The surface covered by this nanobody was a largely helical patch on an acyl carrier protein from Paenibacillus. Leucine, isoleucine, valine and phenylalanine side chains made much of it hydrophobic, and acidic residues lay alongside them.

Target sequence: MDQHAMRLKILSNLQEILEISDDIMPDENLEAIGLNSLKSIILIVKLEEGFEVTFNDEELLFENFSTINRIIQSLQSTSI

Starting nanobody: EVQLVESGGGLVQAGGSLRLSCVASGIISDDNAIAWYRQPPGNERDWVATIYKTVITYADSVKGRFTVSRDNAKNTLYLQMNSLEPEDTATYYCWDIKNDIWGQGTLVTVSS

This is the structural model for those sequences.
Amino acid sequence: MDQHAMRLKILSNLQEILEISDDIMPDENLEAIGLNSLKSIILIVKLEEGFEVTFNDEELLFENFSTINRIIQSLQSTSI
Amino acid sequence: EVQLVESGGGLVQAGGSLRLSCVASGIISDDNAIAWYRQPPGNERDWVATIYKTVITYADSVKGRFTVSRDNAKNTLYLQMNSLEPEDTATYYCWDIKNDIWGQGTLVTVSS
Repeated sequence: MDQHAMRLKILSNLQEILEISDDIMPDENLEAIGLNSLKSIILIVKLEEGFEVTFNDEELLFENFSTINRIIQSLQSTSI
Repeated sequence: EVQLVESGGGLVQAGGSLRLSCVASGIISDDNAIAWYRQPPGNERDWVATIYKTVITYADSVKGRFTVSRDNAKNTLYLQMNSLEPEDTATYYCWDIKNDIWGQGTLVTVSS
């Protein structure tokens, strides 16, 4: 899956979780727009299902999911 | 089909402690993201805490007073509630985030 397709899928998950329809810039701080610790775990679960990956303990740091760009980096470092 | 059953609720005085259990009918693993919620009388459900693998996170209102732990041998998640306040009065539920399954709840009443 190319990086643009990854971004669109991540954006869709975030829009659903945050209950917004707005676009999100790749470097935008997700905590500032409502991604609290609970929603971060919900996002991680949705990402693992949607991308068919499993994050290990070292990857489960909330800062790794703080922006769309960071989420893409985490998915790419975990990909098989 | 996975079912969740909460237990351990009851009446306790303010400042007291109580330990709730969430028992799954199927196998719970570290890969199951489980949350504790509570519903105060006449109010909506509020998030309390979540556990997923090694990550445990708490709502600010309970941080430092409540602790989540897991016993995989017993398929059980625990919520240890210390320094209880009357505002902690609620029905407490566990929720399997991935499967969207809720337990039936256990009532906690904290008297002053």

Every structure and ranking here was computed, and no affinity was measured. Residues are numbered sequentially along each chain, not by an antibody scheme.

In the starting model, most contacts came from the nanobody's second hypervariable loop, CDR2, through T50, Y52, K53, T54, V55 and T57. Framework W47 rested on target L38, while I97 and K98 in CDR3 reached target I42, V45 and E49. In each round, a script made substitutions in the incumbent, the best design so far, and the variant was compared with it.

Round 1 combined Y52A and K53L. Binder Y52 had lain against target I41, I44, V45 and E48, hydrogen bonding to the glutamate. K53 had formed a salt bridge with target E48, hydrogen bonded to the target's F55 backbone and touched its L60. The variant ranked far lower and could not be placed reliably on the target. Losing the ring, the polar groups or both could have been responsible.

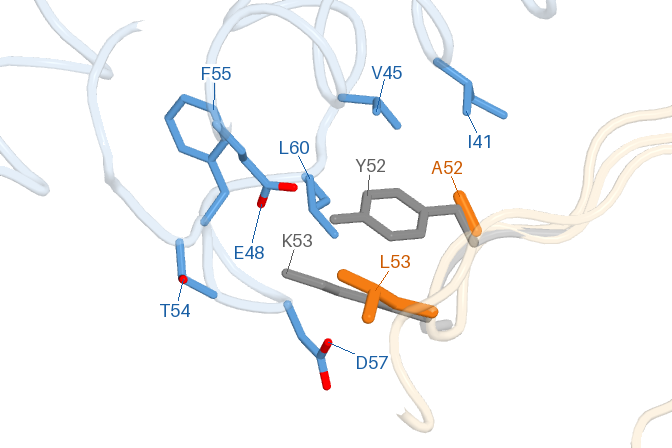
Y52A and K53L laid onto the earlier pose near target I41, E48 and L60, with old side chains gray, new ones orange and target residues blue. Each close-up shows one of several predicted models, with close polar atoms joined by dashes; the text counts only contacts that most of the models share.

In round 2, V55L lengthened a CDR2 side chain that touched target L60 and F62. It ranked higher and became the incumbent. The leucine kept those partners and also reached target I41, suggesting that its extra carbon helped span the hydrophobic space between them.

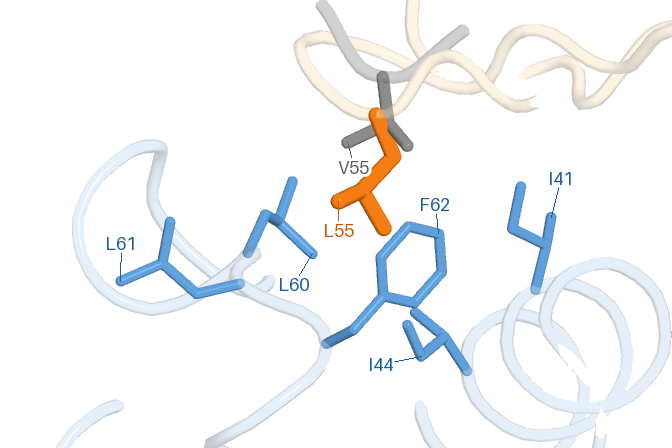
V55L beside target I41, L60 and F62.

Round 3 tried Y52S, replacing the ring that lay along the target helix from I41 to E48. The design ranked far lower, with no dependable binding geometry. Serine retained a hydroxyl, but was probably too short to carry it to target E48 or to cover the nearby hydrophobic residues.

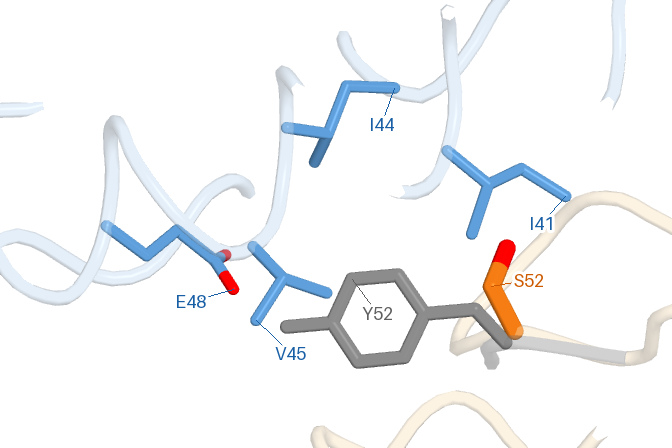
Y52S laid onto the earlier pose, with target I41, I44, V45 and E48.

L55I, in round 4, exchanged the leucine touching target I41, L60 and F62 for its isomer. The result ranked lower. Isoleucine met the same residues, so the contacts alone did not explain the drop, although branching closer to the backbone may have made for a poorer fit.

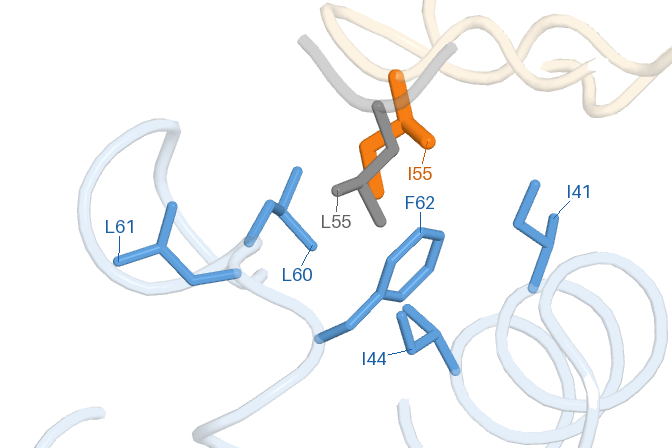
L55I among target I41, L60 and F62.

Round 5 introduced T54K in CDR2, where the threonine had leaned on target D57. The ranking was essentially unchanged, and the incumbent stayed. Lysine touched target D57 and L60 and hydrogen bonded to the D57 backbone. It formed no salt bridge, which may be why the added charge brought no clear benefit.

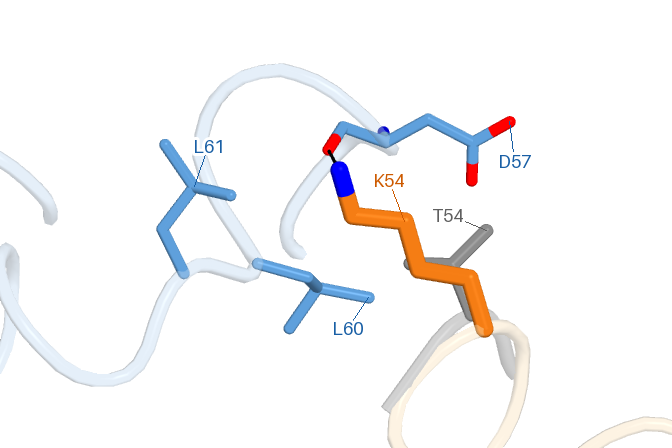
T54K near target D57, L60 and L61.

In round 6, Y52N put a small amide in place of the tyrosine that covered target I41, I44 and V45 and bonded to E48. This ranked far lower, and the model left the nanobody's placement uncertain. As with serine, an ability to hydrogen bond apparently could not make up for lost reach and surface.

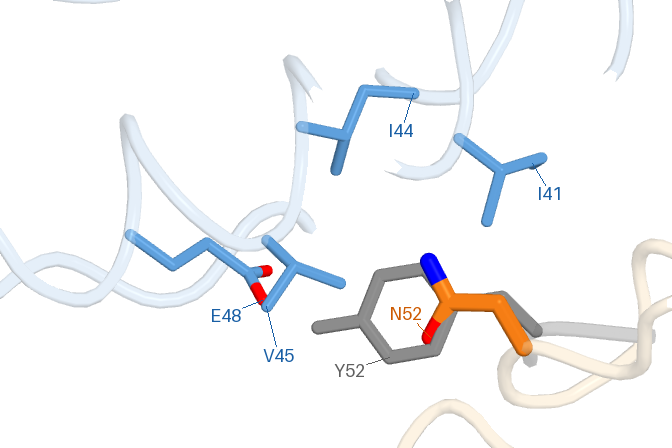
Y52N facing target I41, I44, V45 and E48.

Round 7 made L55F at the binder leucine lying against target I41, L60 and F62. The variant ranked far lower, and no convincing complex emerged. Phenylalanine is hydrophobic too, but its broad, rigid ring was plausibly more than this space could accommodate.

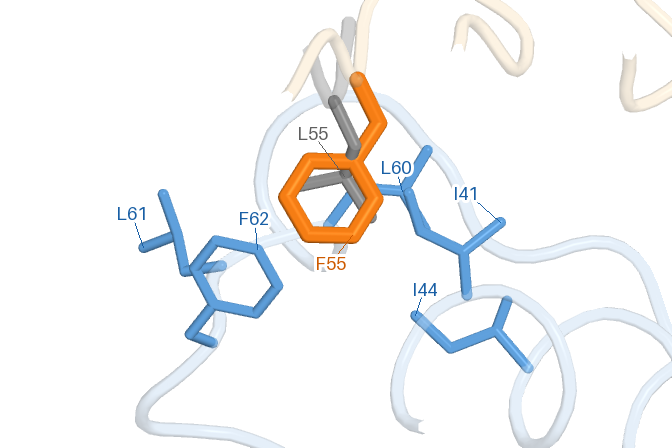
L55F beside target I41, L60 and F62.

Round 8 paired A33V in CDR1 with K53I. The alanine had only grazed target I41 and V45, whereas the lysine had formed a salt bridge with target E48 and touched L60. Together they ranked far lower, without a trustworthy docked structure. Crowding at binder position 33 and loss of the charge were both possible causes.

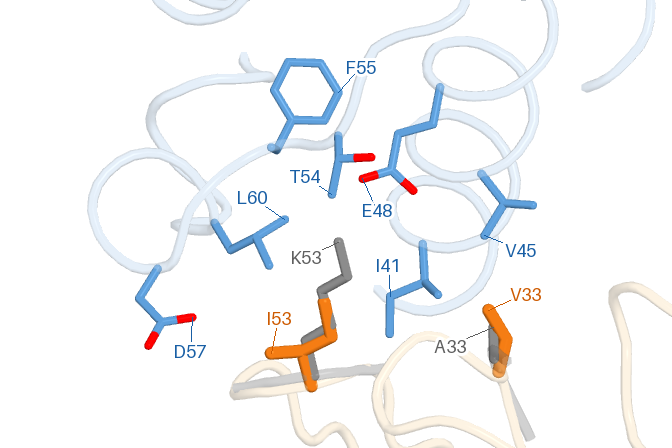
A33V and K53I with target I41, V45, E48 and L60.

T50I and K53M came together in round 9, replacing a threonine on target I41 and the lysine on target E48 and L60. This pair ranked far lower. Binder I50 touched target L38 as well as I41, and M53 kept L60 but lost the salt bridge. Binder Y52 also traded target V45 for L60. The added hydrophobic contact seemingly did not offset the disruption, though neither substitution could be blamed alone.

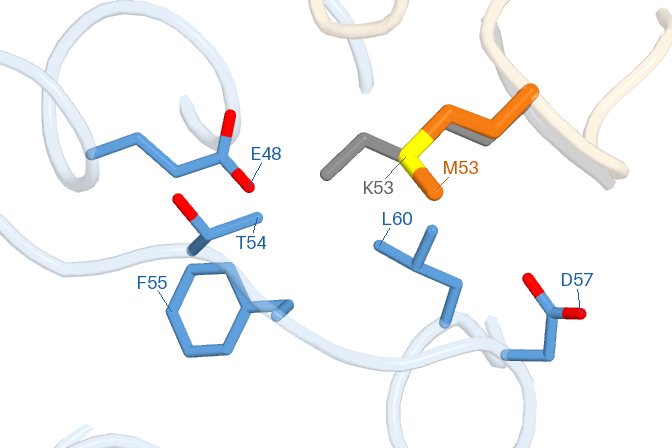
K53M near target E48, D57 and L60.

Round 10 joined T54K, at the threonine touching target D57, with K98R, at a CDR3 lysine that in the incumbent touched only target V45. The design ranked higher, and both substitutions were carried forward. K54 stayed against target D57, while R98 kept target V45 and formed salt bridges with E48 and E49. Binder W95 also gained contact with target I42. Because T54K alone had made little difference, arginine was the likelier source of the gain, perhaps because its broad guanidinium group could engage neighboring carboxylates. A joint effect remained possible.

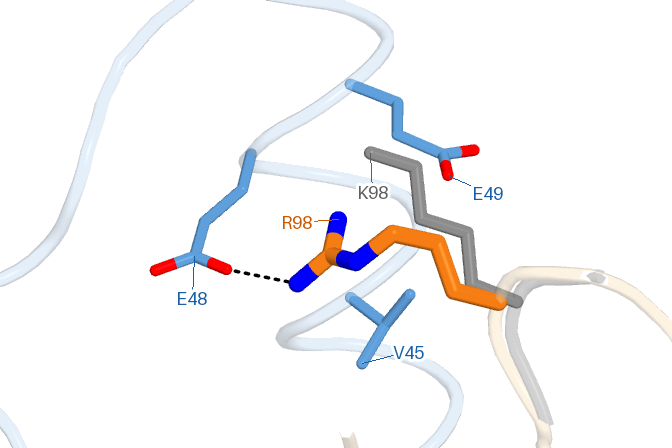
K98R with target V45, E48 and E49.

In round 11, A33P altered the CDR1 alanine that brushed target I41 and V45. It ranked lower than the incumbent. Proline settled against target V45, but binder I97 lost its contact with target I42. The larger, more constrained residue may have disturbed the packing of CDR3.

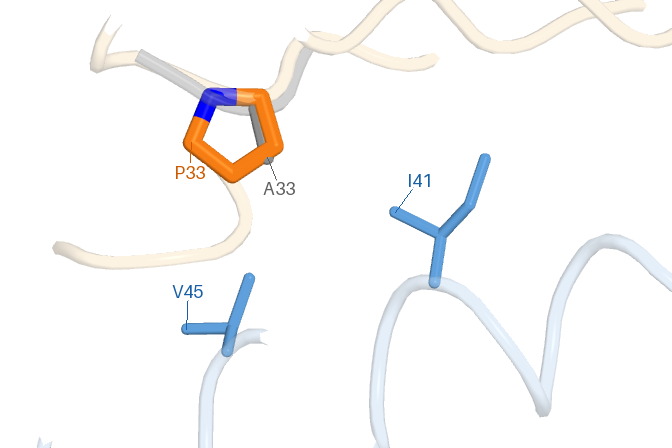
A33P next to target I41 and V45.

Round 12 combined Y52F and K53E. In the incumbent, Y52 touched target I41, I44 and E48 and hydrogen bonded to E48, while K53 bonded to the target's F55 backbone and touched its L60. The variant ranked lower. F52 lay on target I41, I44 and V45 without the hydrogen bond, and E53 kept target L60 but brought a negative charge close to D57. The missing hydroxyl and charge repulsion could each have contributed.

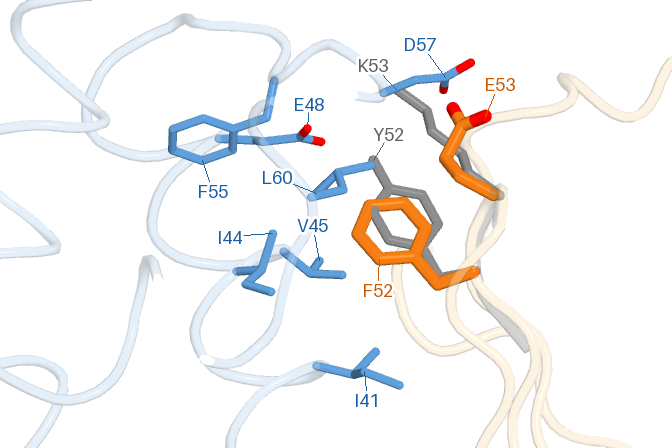
Y52F and K53E with target I41, I44, E48, D57 and L60.

Round 13 coupled Y52F with T50E, changing the tyrosine bonded to target E48 and the threonine resting on target I41. This combination ranked far lower and gave no credible placement. Since phenylalanine had still allowed a defined complex in round 12, a charge pressed against hydrophobic I41 was a plausible cause, but T50E was not tested alone.

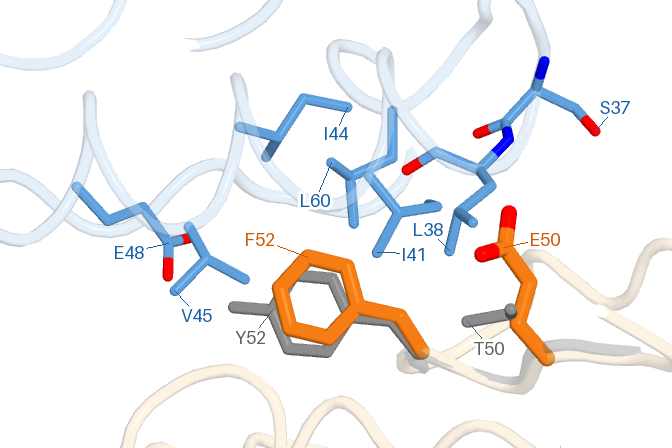
T50E and Y52F near target L38, I41, I44 and E48.

I28G, in round 14, removed a CDR1 side chain that had no consistent contact with the target. The variant ranked higher and took over as incumbent. Glycine made no lasting contact either, while binder I97 gained target V45 and binder Y52 lost target I41. These shifts did not clearly explain the gain, which may have come indirectly from a change in loop shape or flexibility.

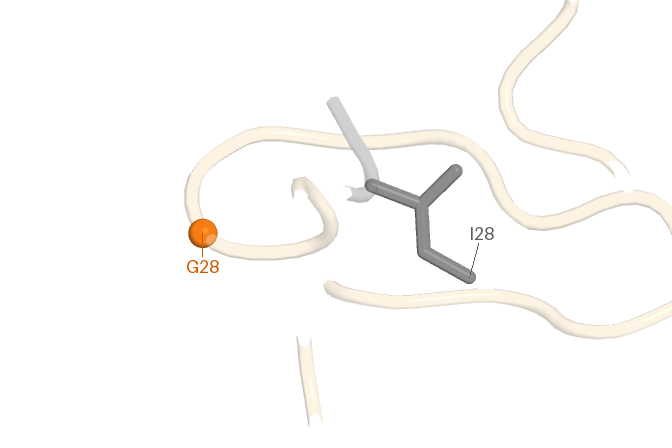
I28G with the old binder laid onto the new pose and no target residue near enough to draw.

Round 15 made I97L in CDR3, where isoleucine sat on target I42 and V45. The substitution ranked lower. Leucine retained only I42, and binder W95 lost its own contact with that residue. The preference was the reverse of that at binder position 55, suggesting that local shape mattered beyond hydrophobicity.

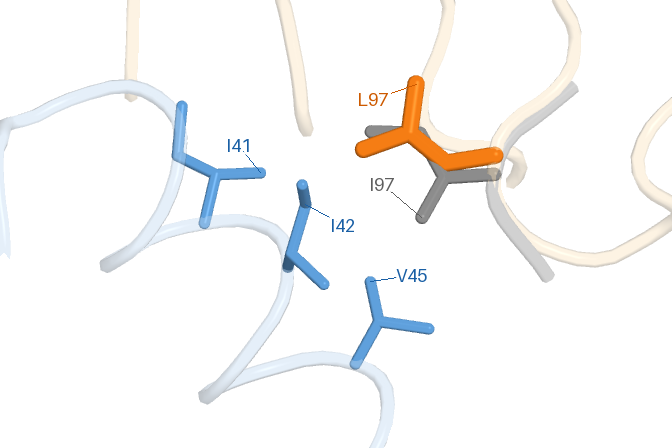
I97L beside target I41, I42 and V45.

In round 16, Y52V replaced the tyrosine that now touched target I44 and hydrogen bonded to E48. It ranked far lower, and the prediction settled on no reliable arrangement. A small hydrophobic residue thus fared like the small polar ones, consistent with a need for the ring's size and reach.

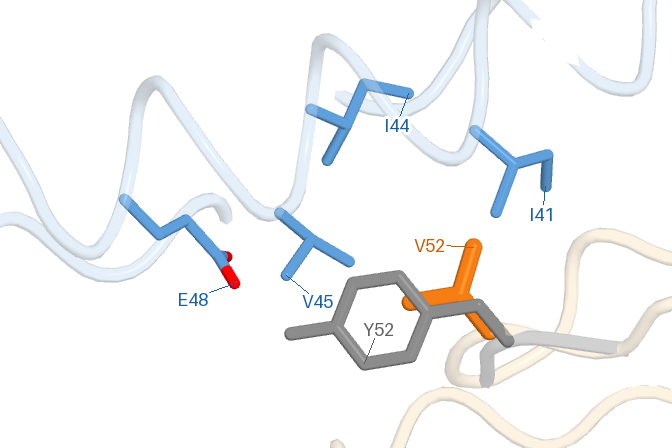
Y52V facing target I41, I44, V45 and E48.

Round 17 applied L55V, returning the leucine on target I41, L60 and F62 to the starting residue. The reversion ranked lower. Valine held L60 and F62 but fell short of I41. Binder Y52 picked up target I41 and L60, and binder T57 reached target F62, yet these additions apparently did not replace what leucine had supplied.

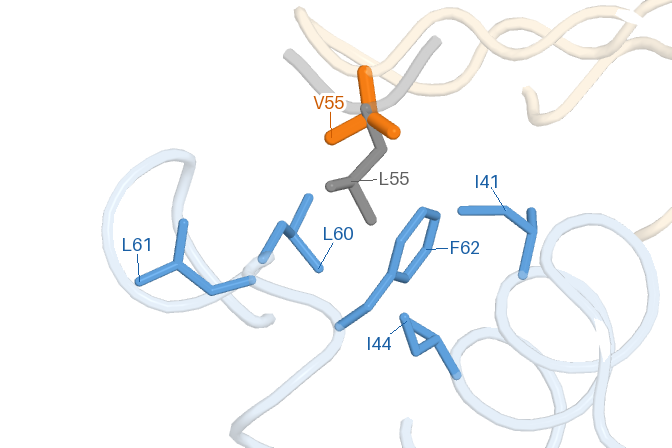
L55V among target I41, L60 and F62.

Round 18 brought together T50Y, at the threonine on target I41, and Y52S, at the tyrosine on target I44 and E48. The design ranked far lower, with its position on the target unresolved. Y52S alone had been similarly damaging in an earlier incumbent, so the result showed only that a tyrosine at binder position 50 did not rescue it.

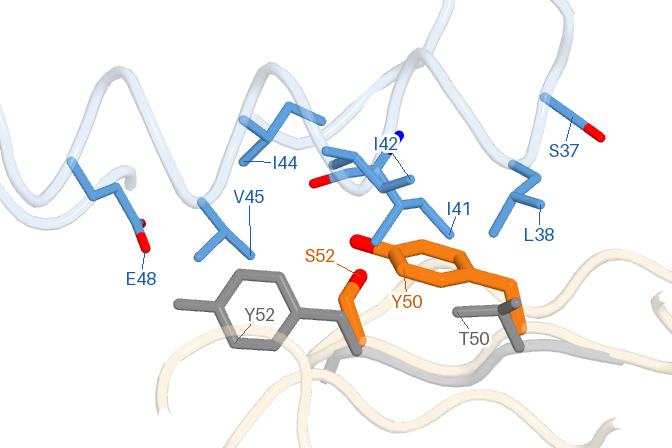
T50Y and Y52S laid onto the earlier pose, with target L38, I41, I44 and E48.

In round 19, L55Q placed a polar amide where leucine had met target I41, L60 and F62. It ranked far lower. Glutamine kept only L60, and binder T57 lost a hydrogen bond to target S37. Binder Y52 gained target I41 and L60, and K54 gained a backbone hydrogen bond with target D57, but the amide was probably a poor match for its hydrophobic surroundings.

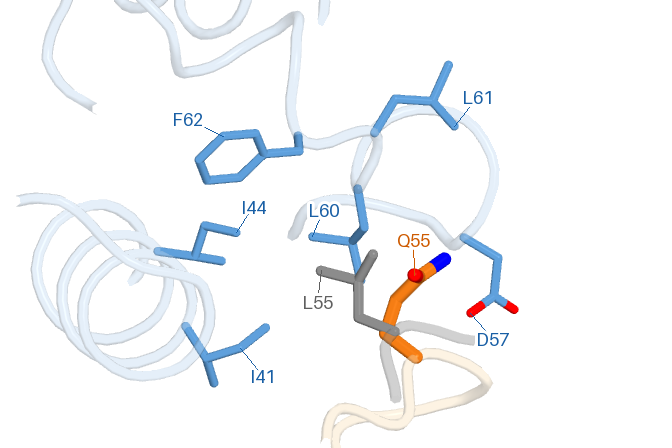
L55Q near target I41, D57, L60 and F62.

The best design overall was the incumbent from round 14, carrying I28G, T54K, V55L and K98R. It ranked far higher than the starting nanobody, and its interface was predicted with confidence.

Final nanobody: EVQLVESGGGLVQAGGSLRLSCVASGIGSDDNAIAWYRQPPGNERDWVATIYKKLITYADSVKGRFTVSRDNAKNTLYLQMNSLEPEDTATYYCWDIRNDIWGQGTLVTVSS

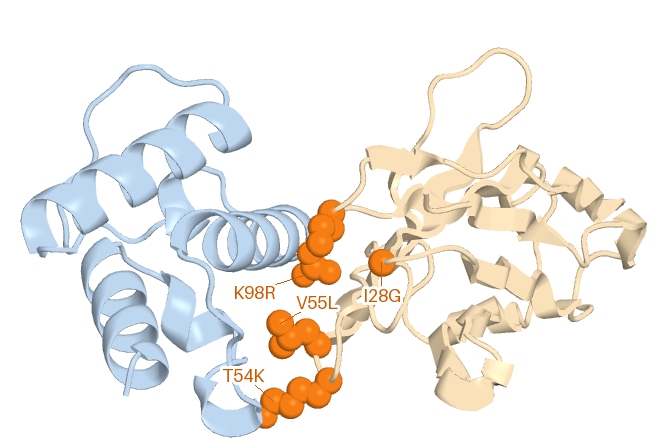
The whole final complex, with the target pale blue, the binder pale orange and side chains that differ from the start as orange spheres.

Against this target, the predictions favored closely fitted hydrophobic side chains bordered by partners for the acidic residues. In CDR2, that meant tyrosine at position 52, lying on target I44 and hydrogen bonding to E48, and leucine at 55, spanning target I41, L60 and F62. In CDR3, it meant isoleucine at 97 on target I42 and V45 and, probably, arginine at 98, which in the final model formed a salt bridge with target E48 and touched V45 and E49.

Around these, binder W47, T50, T57 and W95 met target L38, I41, S37 and I42, respectively. Binder K53 and K54 both touched target L60, and K54 bonded to the target's D57 backbone. Keeping T50 and K53 looked prudent, although they were only ever replaced alongside other substitutions and the K53 salt bridge was absent from the final model. Glycine was preferred to isoleucine at binder position 28, away from the interface.

The predictions disfavored small residues at binder position 52, beta-branched, aromatic or polar replacements at 55, leucine at 97 and proline at 33. With less certainty, they also argued against acidic residues at binder positions 50 and 53, which faced a surface that was already hydrophobic or negatively charged.